Designing a nanobody against an Actinomycetes FMN reductase-like protein

The target is the NADPH-dependent FMN reductase-like domain-containing protein from Actinomycetes.

Target sequence: MSRIVVISGGLGSPSSTRVLSDDIVARLRDALALKGEDLDAQIVELRELAHPITDAMLTGFPTGDLARVVEDVAEADALVVVSPTFSASISELVKSFFDILEPGTVTGKPVLLAATGGTERHSLMIDFAMRPLFSYLGALPVRTGVFAATSDFGGAGAVSLEGRVAQAADELADAMVGAPRKAKDDDFVDFATLLRR

Starting nanobody, numbered sequentially along the chain: QLQLVESGGGLVQPGGSLRLSCEASGFTISKYNTYWYRQAPGKQRELVAFITSDGGIDYADSVKGRFTISRDNAKNTVYLQMNSLRPEDTAIYYCVTSQSERYYITLYWGKGTPVTVSS

Co-folded model of the target and the binder:
């Protein structure tokens, strides 16, 4: 059984970030089922944790429900991070959540990066804002990022992306199943094996 | 007990119509996003249409103009009206809700209802 945590950074209700999060989970469930794996998915709406996140930035550690979410992130086999685009960049709320994590929390963890925004002109936000952050944190972003523009679809945007979402989900499923769980005992992690998934 | 029950599938000729129903029990369907997915034999599931808790609606390009999603709050039911059906619409259709408990979100899937479009 594979466990994921989806970090959904939408501020509104309804949120195109939430719709994209839901679709990514649905796609990943299908991709893992083809590999004989069940999915245990947990979608976290960061807006419900905004105040605890701010408190943790000031106190130096998370408490309560936020601490439980941080533990879930640390124990997950993979992450999905879906951020709205604010000022051509990652949501401050999403950034703040990852800023409060202890070093090493997401090291080596496969991650699917996704974003929503008002126009396709912001599609590079994944490559210029999100990917550098998660690479810095030591995570392993899959090759395909998913950008959903909301300008054409009444604020939702996810439906026109089926091919890209499915491809990103396949890549994440490959990374989750292909990761060697006993690599420490074998003295080696085959870099080529990690890249072929 | 939380349940989603799809109904209304069946065999229909090309050009025909069907209305699928997704009836919720144990919760209020209008409080959550509801999605229709379909899976044709040998293919991955695809998102067909959705309606959000606030009434936002969208459709896959392949069904736009032919399918209509709606919600009847009094009956706690979401519908998918499928018109001008084509053989490529043949699939098992699934109703999915996205429910939340504070900061955790859970997807609940119905069992599916089969639709066959053939001469």
């Amino acid at each position: 059984m594979s466990r994921i945590v989806v970090i959904s950074g939408g501020l509104g209700s309804p949120s195109s970030t939430r719709v994209l999060s839901d679709d990514i989970v649905a796609r990943l469930r299908d991709a893992l089922a083809l590999k004989g794996e069940d999915l245990d998915a947990q979608i976290v709406e960061l807006r419900e944790l905004a105040h605890p996140i701010t408190d943790a930035m000031l106190t130096g550690f998370p408490t309560g429900d936020l601490a439980r979410v941080v533990e879930d992130v640390a124990e997950a086999d993979a992450l999905v991070v879906v951020s709205p685009t604010f000022s051509a960049s990652i949501s401050e709320l999403v950034k703040s959540f990852f800023d409060i994590l202890e070093p090493g929390t997401v090291t080596g963890k496969p991650v699917l990066l996704a974003a929503t925004g008002g126009t396709e002109r912001h599609s590079l936000m994944i490559d210029f804002a999100m990917r550098p952050l998660f690479s810095y944190l030591g995570a392993l972003p899959v090759r395909t990022g998913v950008f959903a523009a909301t300008s054409d679809f009444g604020g939702a945007g996810a439906v026109s992306l089926e091919g890209r979402v499915a491809q990103a989900a396949d890549e994440l499923a490959d990374a989750m199943v292909g990761a060697p769980r006993k690599a420490k005992d074998d003295d080696f992690v085959d870099f080529a094996t990690l890249l072929r998934r | 007990q939380l349940q989603l029950v799809e109904s209304g599938g069946g065999l229909v000729q090309p050009g025909g119509s069907l209305r699928l129903s997704c009836e919720a029990s144990g919760f209020t369907i209008s409080k959550y996003n509801t999605y229709w997915y379909r899976q044709a034999p040998g293919k991955q599931r695809e998102l067909v249409a959705f309606i959000t808790s606030d009434g936002g609606i969208d459709y896959a390009d392949s069904v736009k103009g032919r399918f209509t999603i709606s919600r009847d709050n009094a009956k706690n039911t979401v519908y998918l009206q499928m018109n001008s059906l084509r053989p490529e619409d043949t699939a098992i259709y699934y109703c999915v809700t996205s429910q939340s408990e504070r900061y955790y979100i859970t997807l609940y899937w119905g069992k599916g209802t089969p639709v066959t479009v053939s001469s």

All structures and binding effects here are computed predictions, not measurements.

Problem: What does F50→Y + Y103→I, in the nanobody's CDR2 and CDR3, do to the starting design?

Solution: Predicted binding is far weaker, and the starting design remains the incumbent. Binder F50 rests on target V19 and V159, while binder Y103 lies against target L49, D65 and V69 and hydrogen-bonds to D65. The mutant cannot be placed reliably. Losing the ring at 103 may matter, but the two mutations cannot be judged separately.

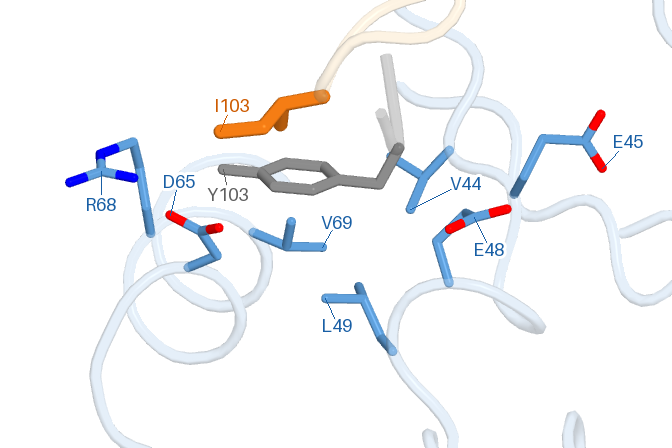
Y103→I overlaid on the earlier pose, with the old side chain gray, the new one orange and target residues, including L49, D65 and V69, blue. The close-ups each come from a single predicted structure, whose polar contacts are dashed; the text follows the consensus of the predictions, so the two can differ.

Problem: How does I105→M + L107→F in CDR3 fare?

Solution: Predicted affinity is much lower. Binder I105 contacts target R18, I43 and E45, pairing backbones with I43, and binder L107 sits on target helix residues D22 and V25. Both replacements are hydrophobic, yet no convincing complex emerges, which suggests that shape matters here.

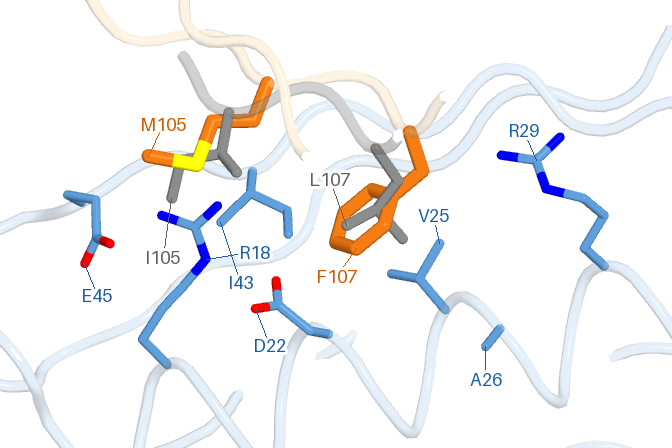
I105→M + L107→F beside target R18, D22, V25, I43 and E45.

Problem: What follows from S98→E + I105→Q, also in CDR3?

Solution: This design has far weaker predicted binding. Binder S98 hydrogen-bonds to target R18 and D22, whereas the mutant's placement is uncertain. Glutamate could repel D22, and glutamine makes a hydrophobic contact polar, so either could be responsible.

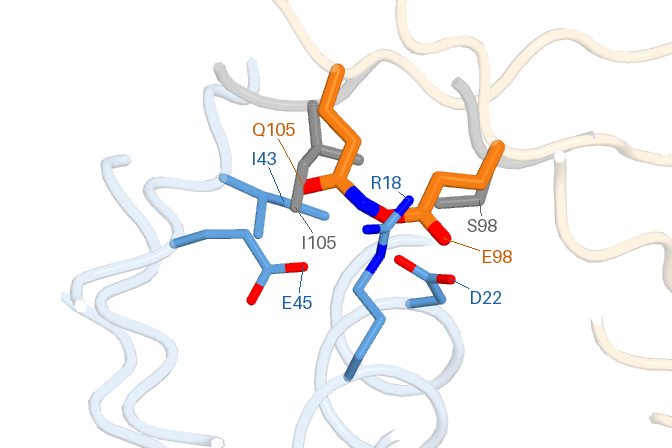
S98→E + I105→Q overlaid on the earlier pose, with target R18, D22, I43 and E45.

Problem: What does Y103→W do on its own?

Solution: It makes predicted affinity far lower, leaving no trustworthy binding mode. Tryptophan is aromatic too, but its larger ring system may not fit against target L49 and V69, and it lacks the hydroxyl that tyrosine can offer target D65.

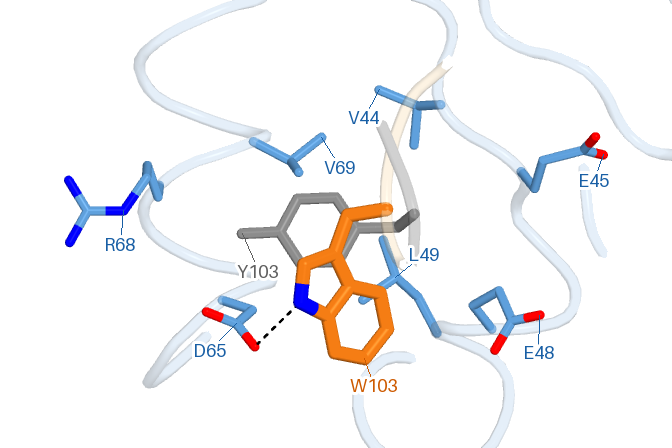
Y103→W among target E45, L49, D65 and V69.

Problem: And L107→F alone?

Solution: Predicted binding is much weaker, with no dependable pose. A rigid ring probably fits poorly where leucine meets target D22 and V25. This mutation could account for the earlier paired result, so the effect of I105→M stays unknown.

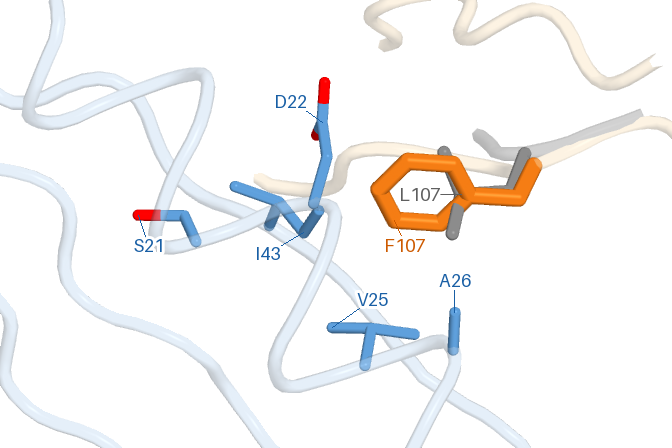
L107→F overlaid on the earlier pose, near target D22, V25 and I43.

Problem: How does R102→G in CDR3 compare with the incumbent?

Solution: Predicted binding is stronger, and this design becomes the incumbent. Arginine's salt bridge to target D65 disappears, and glycine only grazes target E48. Elsewhere, binder Q44 gains contact with target L34. Glycine's backbone freedom may help the loop settle, outweighing the lost charge pair.

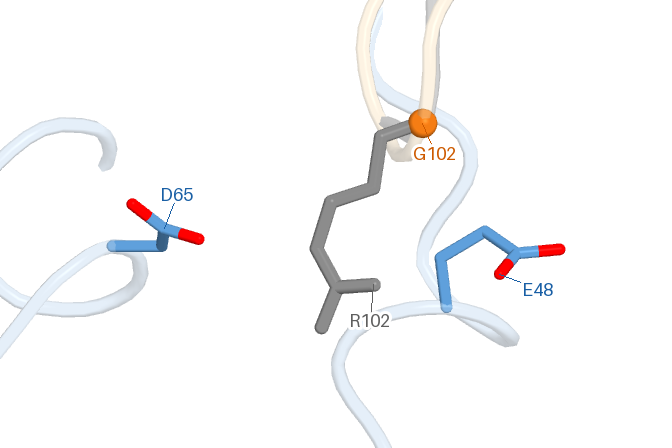
R102→G with target E48 and D65.

Problem: With G102 carried forward, what does D58→Y in CDR2 do?

Solution: Predicted affinity is lower. Aspartate touches target F153 and hydrogen-bonds to the backbone of target F153 and G154. Tyrosine keeps only the packing, which apparently cannot replace those bonds. Binder Q44 also leaves target L34, and binder R45 loses a backbone hydrogen bond with target D30.

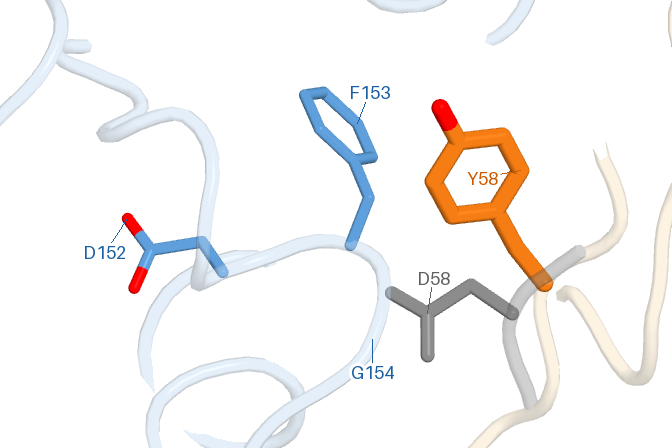
D58→Y beside target D152, F153 and G154.

Problem: What happens with G102→D + Y103→N in CDR3?

Solution: The pair gives far weaker predicted binding. In the incumbent, binder Y103 nestles against target E48, L49, D65 and V69, but the mutant has no clear docking position. Asparagine removes the ring and aspartate brings negative charge to an acidic patch, both plausible causes.

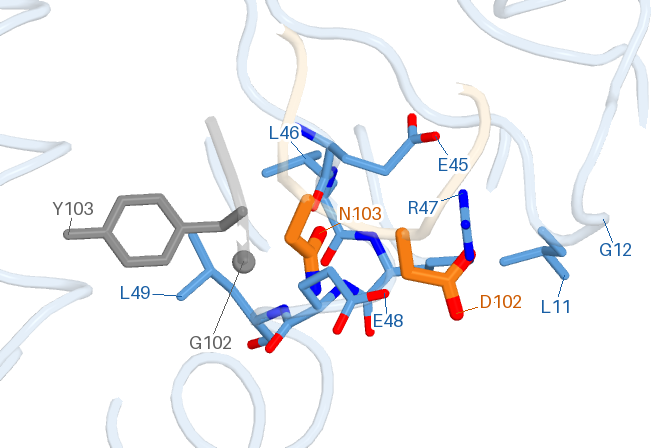
G102→D + Y103→N overlaid on the earlier pose, near target E45, R47, E48 and L49.

Problem: How does the design respond to L107→K?

Solution: Its predicted affinity is much lower, and no reliable complex is modelled. Lysine might in principle pair with target D22, but leucine also covers target V25. Taken with the phenylalanine result, this suggests a need for a compact aliphatic side chain.

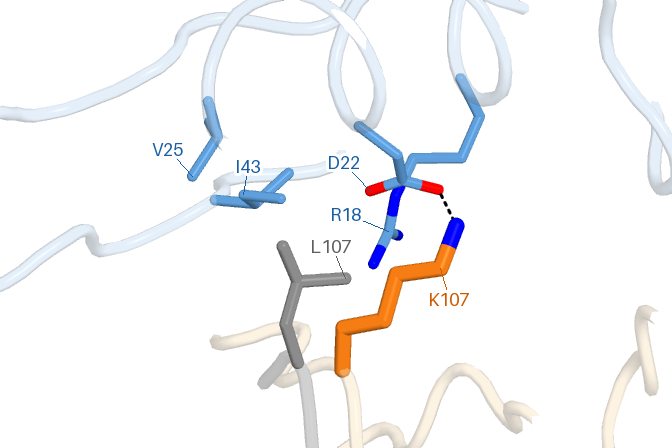
L107→K with target R18, D22, V25 and I43.

Problem: What is the effect of D54→Y in CDR2?

Solution: Binding is predicted to be far weaker. Aspartate leans on P14 in a target loop. Aromatic rings often stack well on proline, but this mutant finds no credible pose. Crowding is possible, though that contact hardly explains so large a loss.

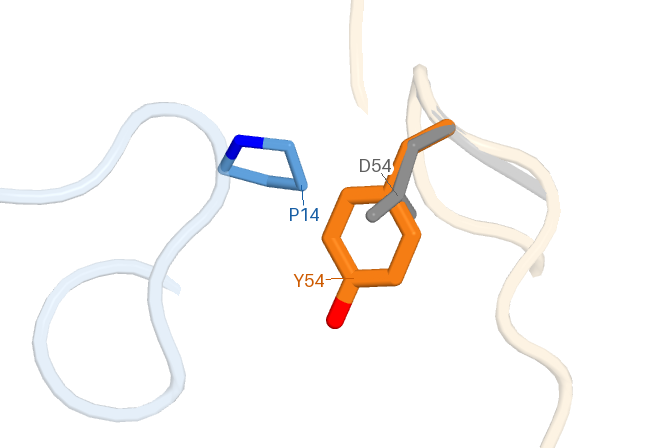
D54→Y overlaid on the earlier pose, beside target P14.

Problem: What about S98→Q in CDR3?

Solution: Predicted affinity comes out far lower, with the binding mode unresolved. Serine makes its hydrogen bonds to target R18 and D22 at close range. Since neutral glutamine fares badly, as does the design containing glutamate, excess length is a likelier shared cause than charge.

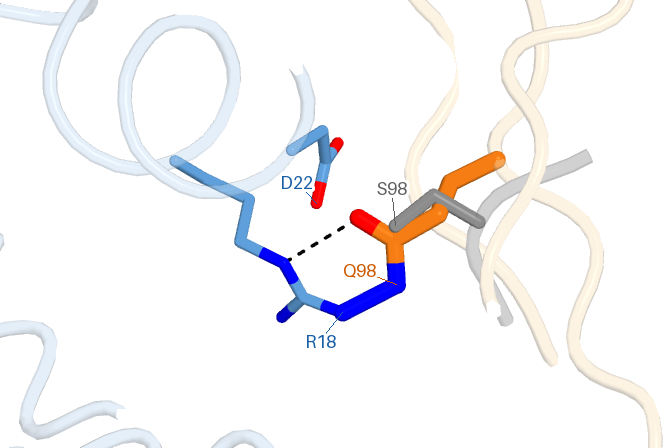
S98→Q with target R18 and D22.

Problem: Where does Y104→R in CDR3 leave the design?

Solution: Predicted binding is far stronger, and R104 joins G102 in the incumbent. Tyrosine lies on target strand residues Q42 and V44 and hydrogen-bonds to target D72, whereas arginine hydrogen-bonds to Q42. Binder Y103 now reaches target V44 and binder R45 gains a backbone hydrogen bond with target R27, while binder Q44 loses target L34. A flexible polar side chain may let its neighbor seat better, though the contacts only partly explain the size of the gain.

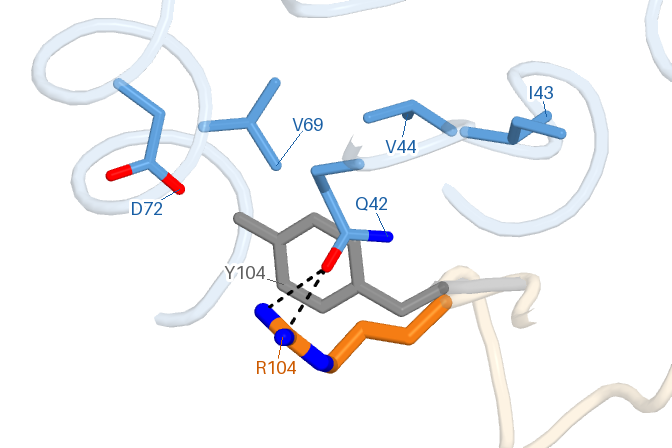
Y104→R near target Q42, V44 and D72.

Problem: What does G102→N do in this background?

Solution: It lowers predicted affinity. Asparagine adds a hydrogen bond to target D65, where glycine merely brushes target E48. Both arginine and asparagine engage D65 yet trail glycine, so flexibility or small size seems to count for more.

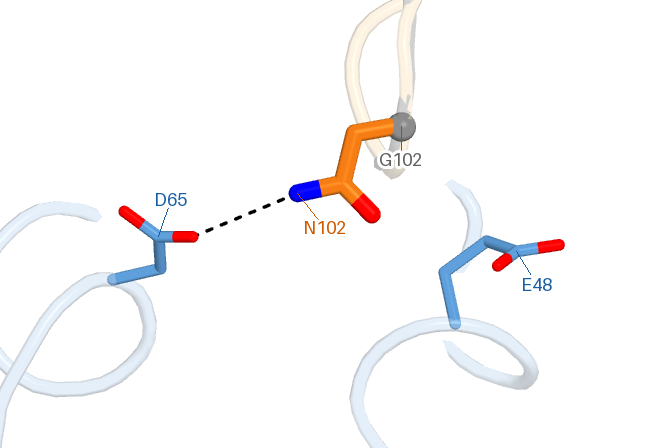
G102→N with target E48 and D65.

Problem: How does D58→Y behave with R104 present?

Solution: Predicted binding is again weaker. Contact with target F153 survives, but the hydrogen bond to the backbone of target G154 goes. Seeing this in both backgrounds supports a role for aspartate as a hydrogen-bond acceptor.

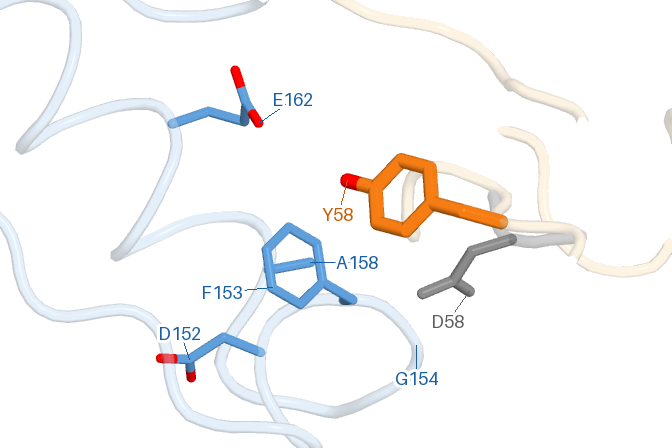
D58→Y near target F153, G154, A158 and E162.

Problem: What comes of Q99→V + I105→V in CDR3?

Solution: Predicted affinity is higher, and both mutations enter the incumbent. Binder position 99 scarcely meets target R18 before or after. Binder V105 keeps the packing on target R18 and I43 and the backbone pairing with I43, but gives up target E45. Valine's preference for extended backbones might help, but the contacts do not explain the gain, and neither mutation can claim it alone.

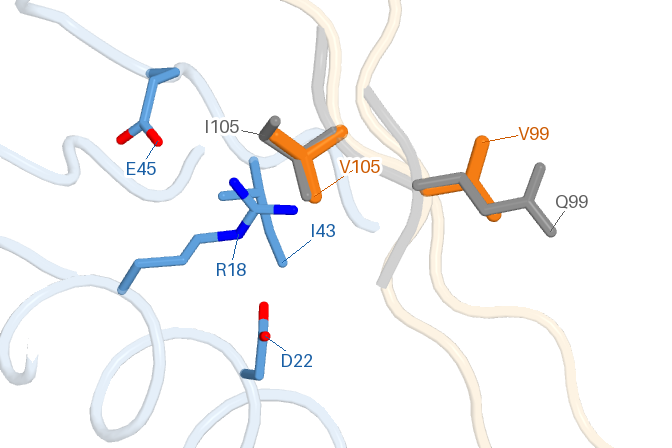
Q99→V + I105→V with target R18, D22, I43 and E45.

The best design overall carries Q99→V + R102→G + Y104→R + I105→V. Its predicted binding is far stronger than that of the start, and its interface is modelled with confidence.

Final sequence: QLQLVESGGGLVQPGGSLRLSCEASGFTISKYNTYWYRQAPGKQRELVAFITSDGGIDYADSVKGRFTISRDNAKNTVYLQMNSLRPEDTAIYYCVTSVSEGYRVTLYWGKGTPVTVSS

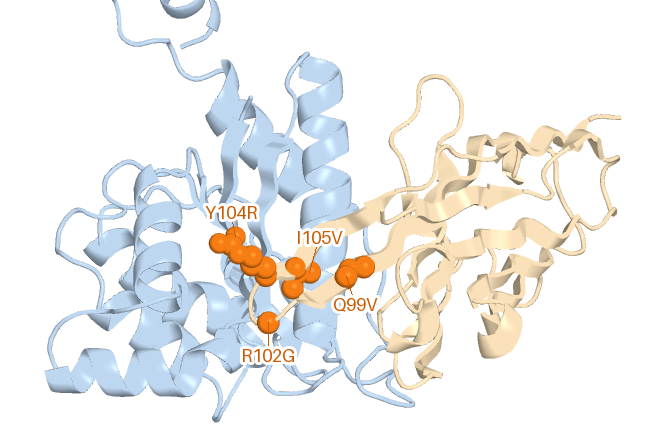
The final complex, with the target pale blue, the binder pale orange and side chains that differ from the start as orange spheres.

The predictions favor a CDR3 that runs along the target's strand, with the backbones of binder Y103 and V105 bonded to target E45 and I43. They favor tyrosine at 103 against target L49, D65 and V69, leucine at 107 on target D22 and V25, and a small serine at 98 for target R18 and D22. Around these, the preferred choices are glycine at 102, arginine at 104 facing target Q42, and valines at 99 and 105, tested only together. Binder Y35, Y37, R45 and W109 line the target helix from D22 to D30, though no design varies them.

The changes to avoid, by these predictions, are longer side chains at binder position 98, replacements for Y103, phenylalanine or lysine at 107, tyrosine for the aspartates at 54 and 58, and a side chain at 102 added just to reach target D65.